Designing a minibinder against a Laceyella MpsC domain protein

The target was the Na+-translocating membrane potential-generating system MpsC domain-containing protein from Laceyella, or possibly one domain of it.

Target sequence: MQTSNQPAIQKMICDAYSEGQRRLFGAVRTDVEAVLHQDKIFILAGNAATMKDAYPRMSIRGRRIDSVLQEMKQREYHNDMRSMLAEITGHAVLSGQSNIFIDNGLTLDIYCMDKTVHDIP

Starting 70-residue minibinder: PLTEAEIRRQLIRQVGKILAEIEANGGKLSPRVIEMRASDVPEDSEDFDPNDPADIAVVEAFLRILRRQQ

Co-folded model of the target and the binder:
Amino acid sequence: MQTSNQPAIQKMICDAYSEGQRRLFGAVRTDVEAVLHQDKIFILAGNAATMKDAYPRMSIRGRRIDSVLQEMKQREYHNDMRSMLAEITGHAVLSGQSNIFIDNGLTLDIYCMDKTVHDIP
Amino acid sequence: PLTEAEIRRQLIRQVGKILAEIEANGGKLSPRVIEMRASDVPEDSEDFDPNDPADIAVVEAFLRILRRQQ
Repeated sequence: MQTSNQPAIQKMICDAYSEGQRRLFGAVRTDVEAVLHQDKIFILAGNAATMKDAYPRMSIRGRRIDSVLQEMKQREYHNDMRSMLAEITGHAVLSGQSNIFIDNGLTLDIYCMDKTVHDIP
Repeated sequence: PLTEAEIRRQLIRQVGKILAEIEANGGKLSPRVIEMRASDVPEDSEDFDPNDPADIAVVEAFLRILRRQQ
């Protein structure tokens, strides 16, 4: 087995996550952790409830526009993450989902990879 | 407030639901942030398995973050 630096890989993933969140959503994440297990990458972060609304004074019509803009930003974010995770791990992203745990104020992003990522050389 | 054991149980159920949704999506990147509430996961005494290694690692990371924020 190739001696890999899993903490360095985890840090690279966390840094990519934090930069994408800041760039696309203006979000400041202070507690980002990455867990690599089998073919999955789990990225956990705090401060979900402090995420700024891009359209704070929107009318009823603006609420619909905000939802569309959020989806566009989320698509771009996932495309960026797909590229960065492939570069970091050497494996392709097959699927993924971003989840916010409303009751806890935390997020969980899960990316399913085309191969096991636990023992990346 | 919920105990740490109750939070752990809820998180395992929620992570299980998320993984099932990813599988059901047929290998796509979802364009939406999915909101999870504890009330959105049916109570099911048969689905709780604290021994799944992936669930344990993810849940422990979740709890570490929660402790730092309290």

The site comprised the edge and face of a target β-sheet. A short binder strand, residues 34 to 36, paired with the edge through backbone hydrogen bonds to target S98, I100 and I102. Two binder helices covered the face, which included hydrophobic target residues F42, L44, F101 and L106, with acidic D31 and E33 at one side.

All structures and binding effects described here were predicted by computation, and none was measured in a laboratory. Each round made substitutions in the best design so far, called the parent sequence, and was compared with it. Substitutions always refer to the binder.

Round 1. V33N+I65Y scored far below the starting design. Binder V33 had rested against target Q74 and S98 to I100, while I65, in the second helix, had met target D31, E33, L44 and L106. The variant could not be placed reliably. Added polarity at 33 or added bulk at 65 may have been responsible.

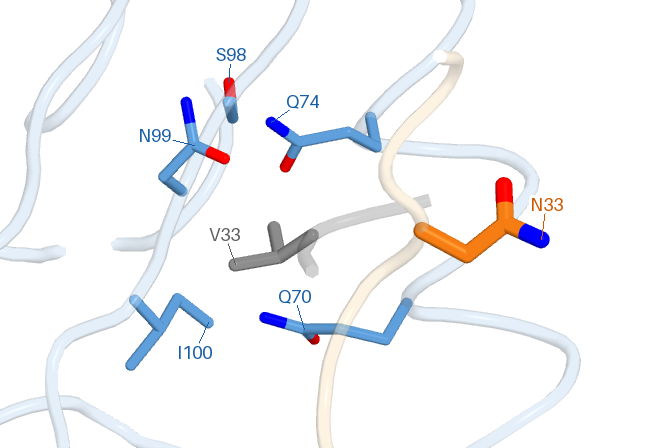
V33N is shown near target Q74, S98, N99 and I100, with the old side chain gray, the new one orange and target residues blue. Each close-up shows one of several predicted models, with close polar atoms joined by dashes; the discussion ignores those that don't recur across predictions.

Round 2. With L19Q+I34L, predicted affinity decreased sharply. Binder L19, in the first helix, had touched target K40, F42 and I110, and binder I34 had paired with the sheet edge. No dependable binding pose emerged. Glutamine may have suited the hydrophobic patch poorly, and leucine favors strands less than isoleucine does, but the effects were not separated.

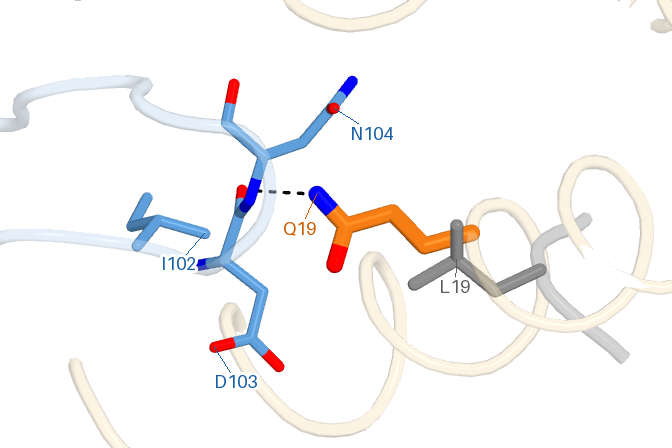
L19Q is shown with target I102, D103 and N104, the old binder overlaid on the new pose.

Round 3. I34T+A61L scored about level with the parent sequence and was not kept. Binder T34 preserved the backbone pairing and hydrogen-bonded to target Q97. Binder L61 reached target E33, V35 and L44, which alanine had only grazed. Losses elsewhere, including binder V58's contact with target L44, may have offset these additions.

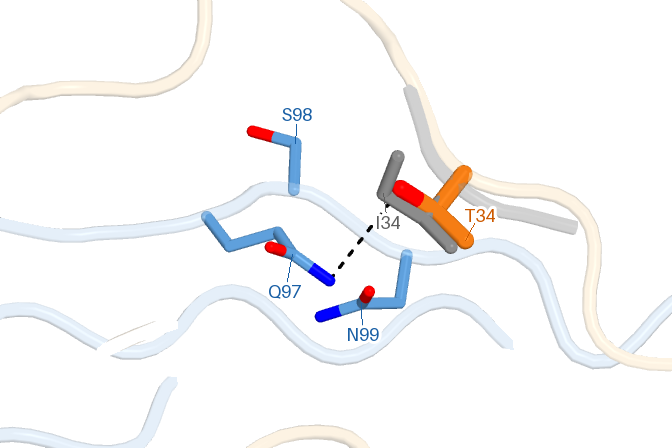
I34T is shown beside target Q97, S98 and N99.

Round 4. I34V+A38P left predicted affinity essentially unchanged, so the parent sequence stayed. Binder V34, β-branched like isoleucine, made the same contacts. Binder P38 leaned against target D103, replacing alanine's backbone hydrogen bond, which suggested that this bond was dispensable.

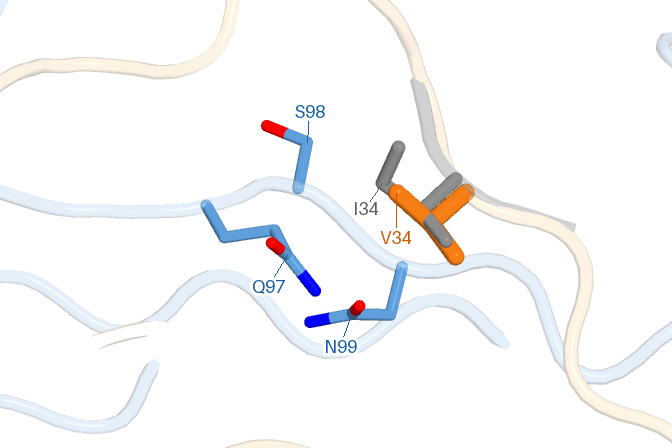
I34V is shown beside target Q97, S98 and N99.

Round 5. After P53A+L66V, the modelled interface was neither better nor worse, and the pair was set aside. Binder A53 nearly lost touch with target H37, while V66 still reached target L106. Both second-helix positions appeared to tolerate a smaller side chain.

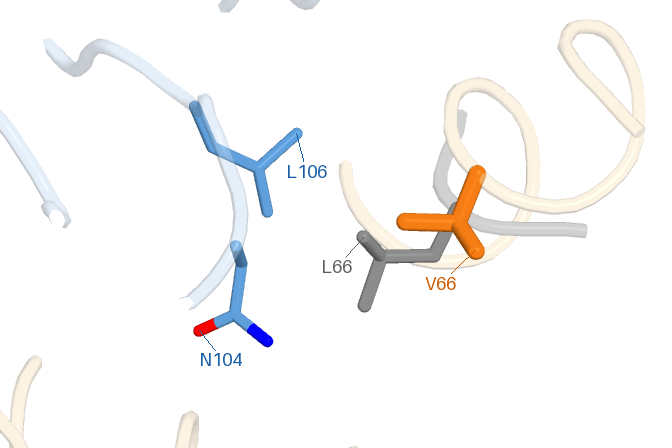
L66V is shown with target N104 and L106.

Round 6. E23A+F48Y increased predicted affinity, and the variant became the parent sequence. Neither position, in the first helix and a loop respectively, touched the target steadily before or after. Binder V15 gained contact with target F101, and binder L29 with target Q97 and C112, while other first-helix contacts with target Q97 and I110 disappeared. The contacts did not clearly explain the gain, which may have been indirect.

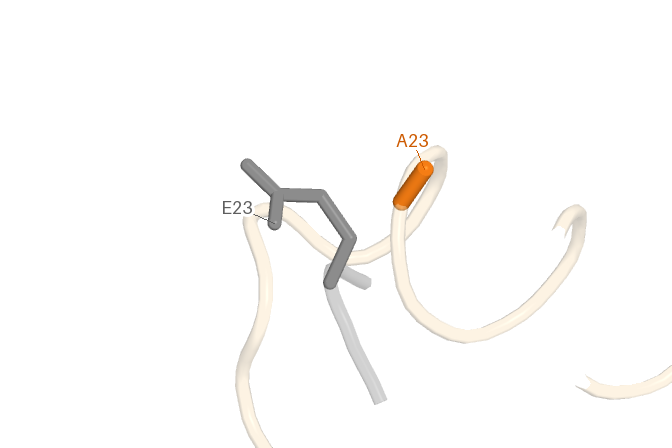
E23A is shown, with no target residue near enough to draw.

Round 7. I34N scored above the parent sequence and was carried forward. Isoleucine had lain against target Q97 and N99. Asparagine kept the backbone bonds to target S98 and I100 and added a hydrogen bond to N99, while binder R32 gained a backbone bond to target S98. An amide side chain plausibly matched this polar stretch of the sheet better.

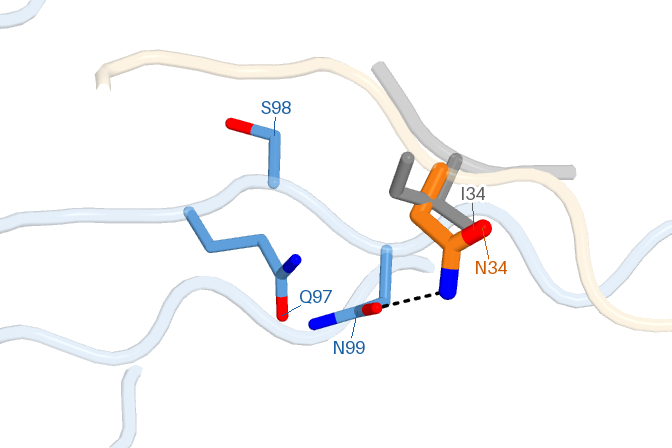
I34N is shown beside target Q97, S98 and N99.

Round 8. N34I+F62M made no appreciable difference to predicted affinity and was not adopted. The hydrogen bonds gained in round 7 vanished. Binder M62 kept phenylalanine's contacts with target L44, F101, L106 and L108, though not T107. New contacts from binder I65 and L66 may have compensated for giving up the asparagine.

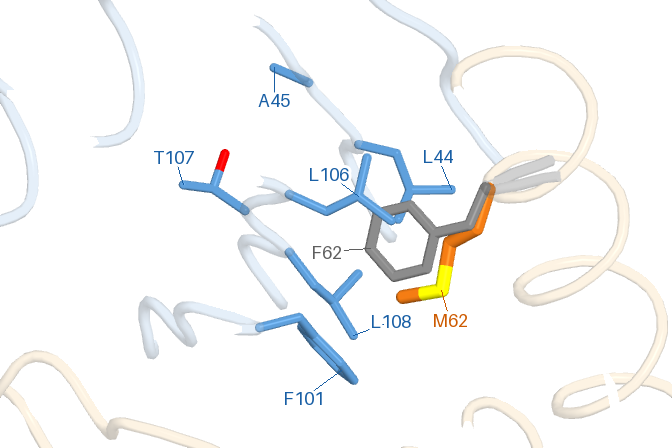
F62M is shown among target L44, F101, L106, T107 and L108.

Round 9. The modelled interface deteriorated greatly with L11D+V33S. Binder D11 still touched target F101, as leucine had, and hydrogen-bonded to N104, but it brought a negative charge close to target D103. Binder S33 lost valine's contact with target Q74. Charge repulsion, poorer loop packing or both could have caused the decline.

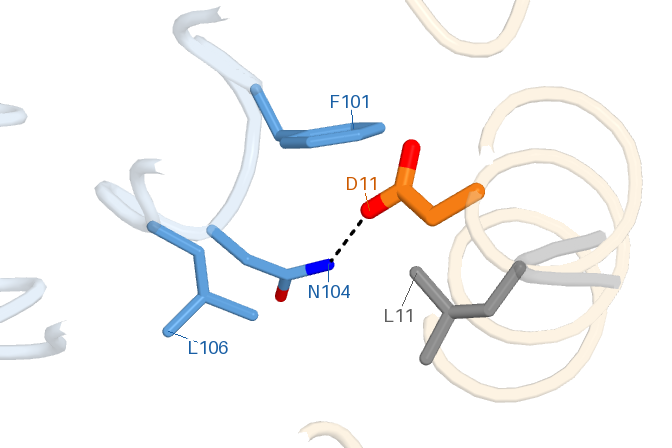
L11D is shown with target F101, N104 and L106.

Round 10. Q14M+F62M scored far below the parent sequence. Binder residue 14 shifted from target F101 to I102, and M62 retained target L44 and L106 but lost F101, T107 and L108. Because F62M had been tolerated in round 8, Q14M or the combination was the likelier cause, perhaps because both helices loosened their hold on target F101.

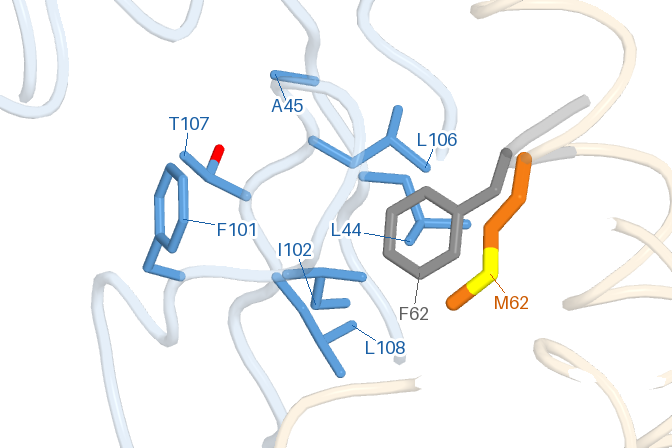
F62M is shown among target L44, F101, I102, L106 and L108.

Round 11. Predicted affinity decreased with R32Y+M36H. Binder Y32 lacked the backbone bond that arginine had made to target S98. Binder H36 kept the strand pairing, but exchanged methionine's contact with target F101 for packing and a hydrogen bond at N99. The new polar contact apparently did not repay the losses.

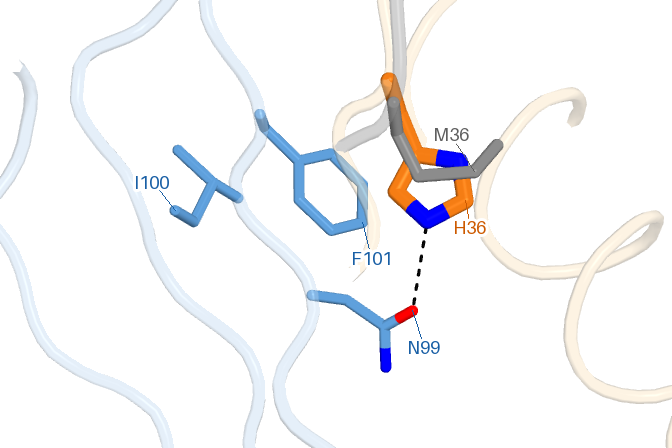
M36H is shown beside target N99, I100 and F101.

Round 12. I65E alone caused a large decrease in predicted affinity. Isoleucine had covered target L44 and A45, next to D31 and E33, whereas the glutamate variant had no trustworthy pose. The substitution probably both removed hydrophobic packing and set an acid against two target acids.

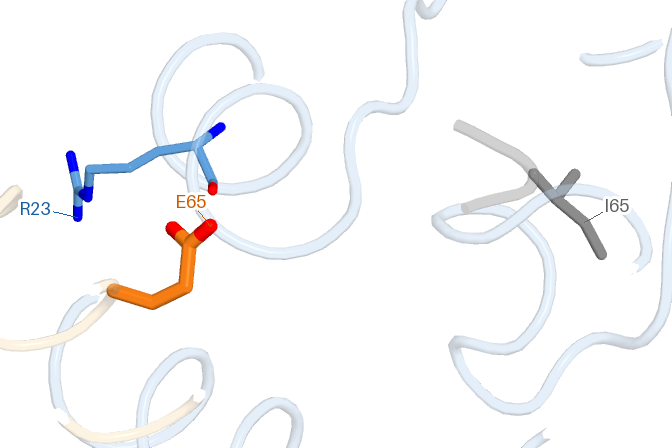
I65E is shown with target R23, the old binder overlaid on the new pose.

Round 13. With L29N+N34V, the modelled interface deteriorated. Binder L29 had nestled against target S95, G96, Q97 and C112, but asparagine there found no lasting contact. Binder V34 kept the backbone pairing without the hydrogen bond to target N99. Losing either the loop's hydrophobic anchor or that bond could have mattered.

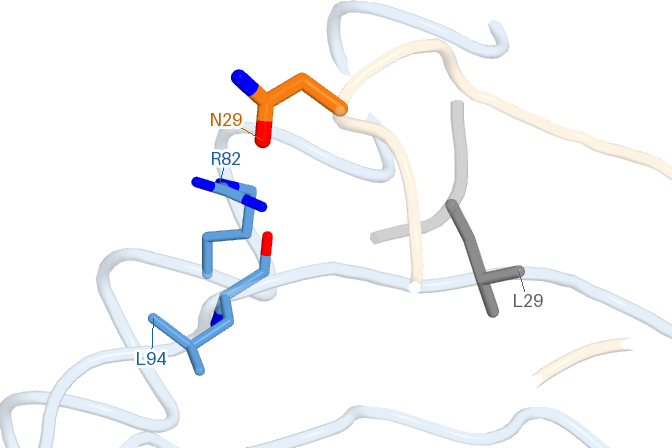
L29N is shown with target R82 and L94, the old binder overlaid on the new pose.

Round 14. E35I+D55V improved the modelled interface and gave the next parent sequence. Binder E35 had touched target I102, whereas I35 lay against I100, and binder V33 gained contact with target S98. Binder position 55, in the second helix, had no steady target contact in either form. Isoleucine generally suits a strand with hydrophobic neighbors, but neither substitution could be credited alone.

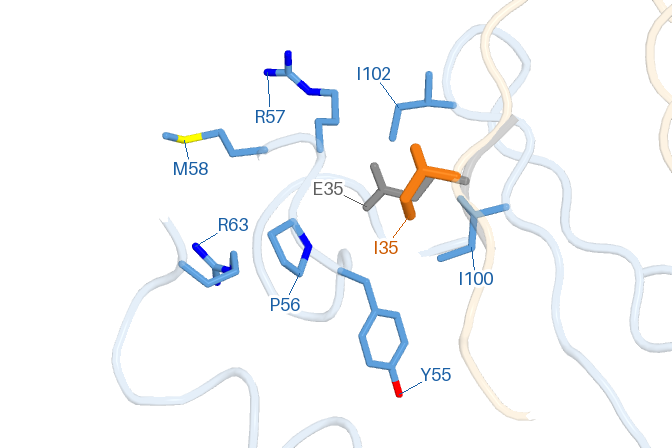
E35I is shown with target Y55, P56, R57, I100 and I102.

Round 15. V33W+R68N scored about the same as the parent sequence, which was retained. Binder W33 kept only Q74 among valine's target partners Y55, Q74, S98 and I100. Binder N68 gave up arginine's salt bridges to target D31 and E33. New backbone bonds from binder P31 and R32 to target Q97 and S98 may have balanced these losses.

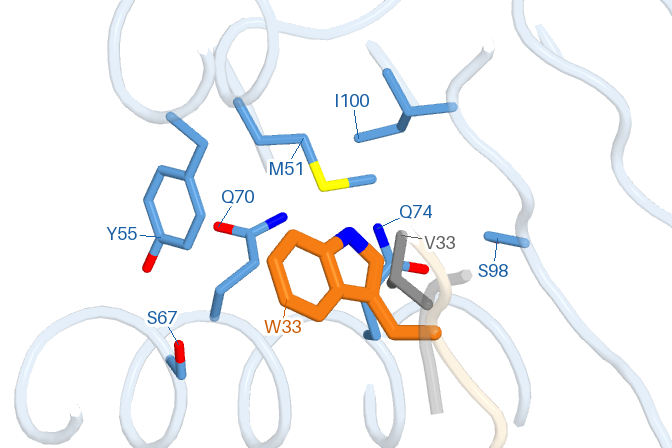
V33W is shown with target Y55, Q74, S98 and I100.

Round 16. I18A+L19R decreased predicted affinity steeply. Binder A18 no longer reached target N99 and F101. Binder R19 lost leucine's contact with target F42 and placed a positive charge near target K40. As in round 2, the result was consistent with a need for hydrophobic side chains on this face of the first helix.

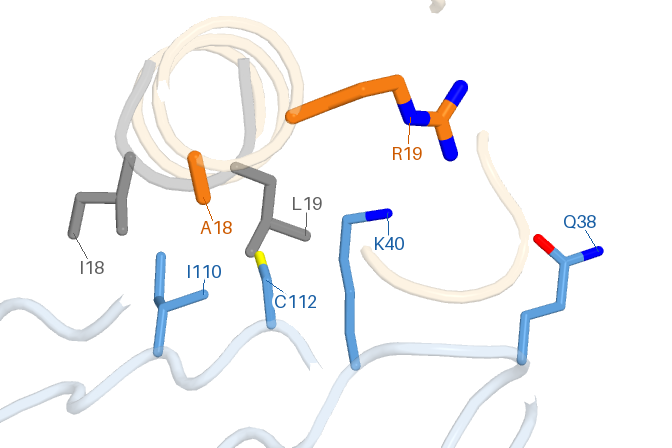
I18A+L19R is shown with target Q38, K40, I110 and C112, the old binder overlaid on the new pose.

Round 17. Predicted affinity held steady with S30D+I35E, and neither was kept. Binder residue 30 bonded to target Q97 through its backbone with either side chain. Binder residue 35 moved from target I100 back to I102. This cautioned against attributing round 14 to isoleucine alone, although S30D might have masked a loss.

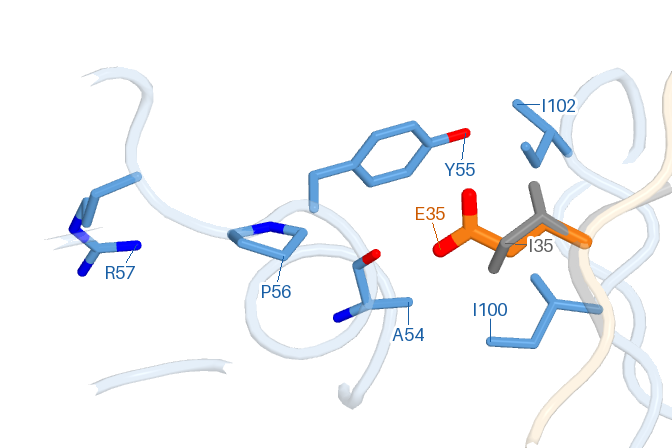
I35E is shown with target Y55, P56, R57, I100 and I102.

Round 18. R32K scored on a par with the parent sequence and was not taken up. Arginine in this binder loop had formed a salt bridge with target E71, while lysine merely brushed target Q97 and S98. The bridge therefore seemed to contribute little.

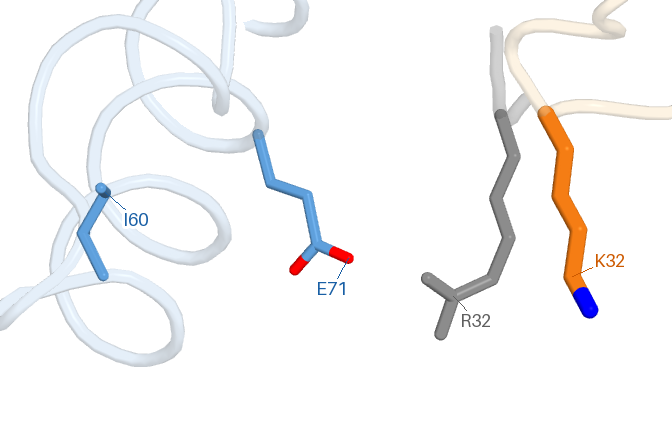
R32K is shown with target I60 and E71.

Round 19. A54Q+A61I left the modelled interface about as good as before, and the parent sequence stood. Binder Q54 kept alanine's contact with target F42 but not H37, and binder I61 met the same target E33 and L44 as alanine had. As in round 3, extra bulk at 61 was accommodated without evident benefit.

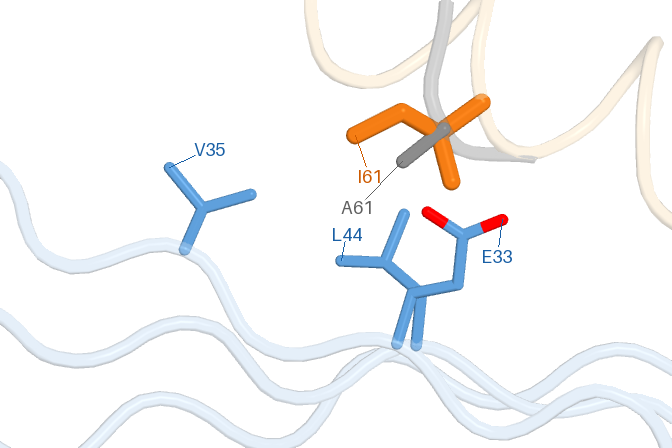
A61I is shown with target E33, V35 and L44.

The best design overall came from round 14. It carried E23A+I34N+E35I+F48Y+D55V and scored far above the start, with a confidently predicted interface.

Final sequence: PLTEAEIRRQLIRQVGKILAEIAANGGKLSPRVNIMRASDVPEDSEDYDPNDPAVIAVVEAFLRILRRQQ

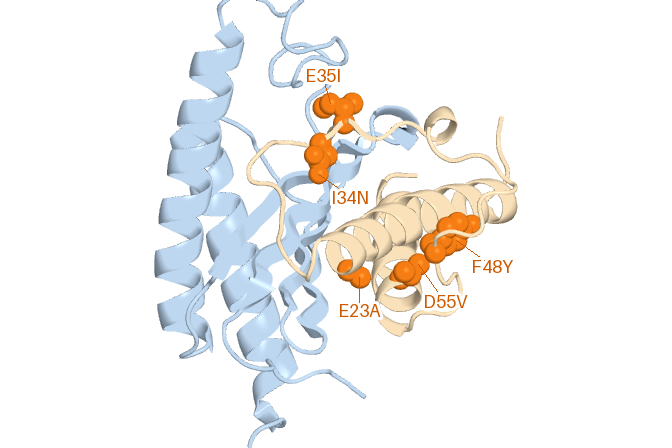
The whole final complex is shown with the target pale blue, the binder pale orange and the side chains that differ from the start as orange spheres.

Along the target's sheet edge, the predictions favored a binder strand paired through the backbones of residues 34 and 36. Asparagine at 34, hydrogen-bonded to target N99, was the only substitution to help on its own. In the preceding binder loop, the favored designs had leucine at 29 and a hydrophobic residue at 33. Binder A23 with Y48, and I35 with V55, were favored as pairs, with their individual contributions unresolved.

On the sheet face, the predictions favored largely hydrophobic cover. Binder L11, Q14, V15, I18, M36 and F62 surrounded target F101, binder L19 and V58 met target F42, and binder I65 covered target L44. Binder positions 30, 38, 53, 54, 61 and 66 tolerated the changes tried, and the salt bridges from binder R32 and R68 appeared optional.

The clearest thing to avoid was an acid at binder position 65, beside target D31 and E33. Evidence from paired substitutions also argued against an acid near target D103, a base near target K40, small polar residues at binder 29 or 33, and thinner packing around target F101.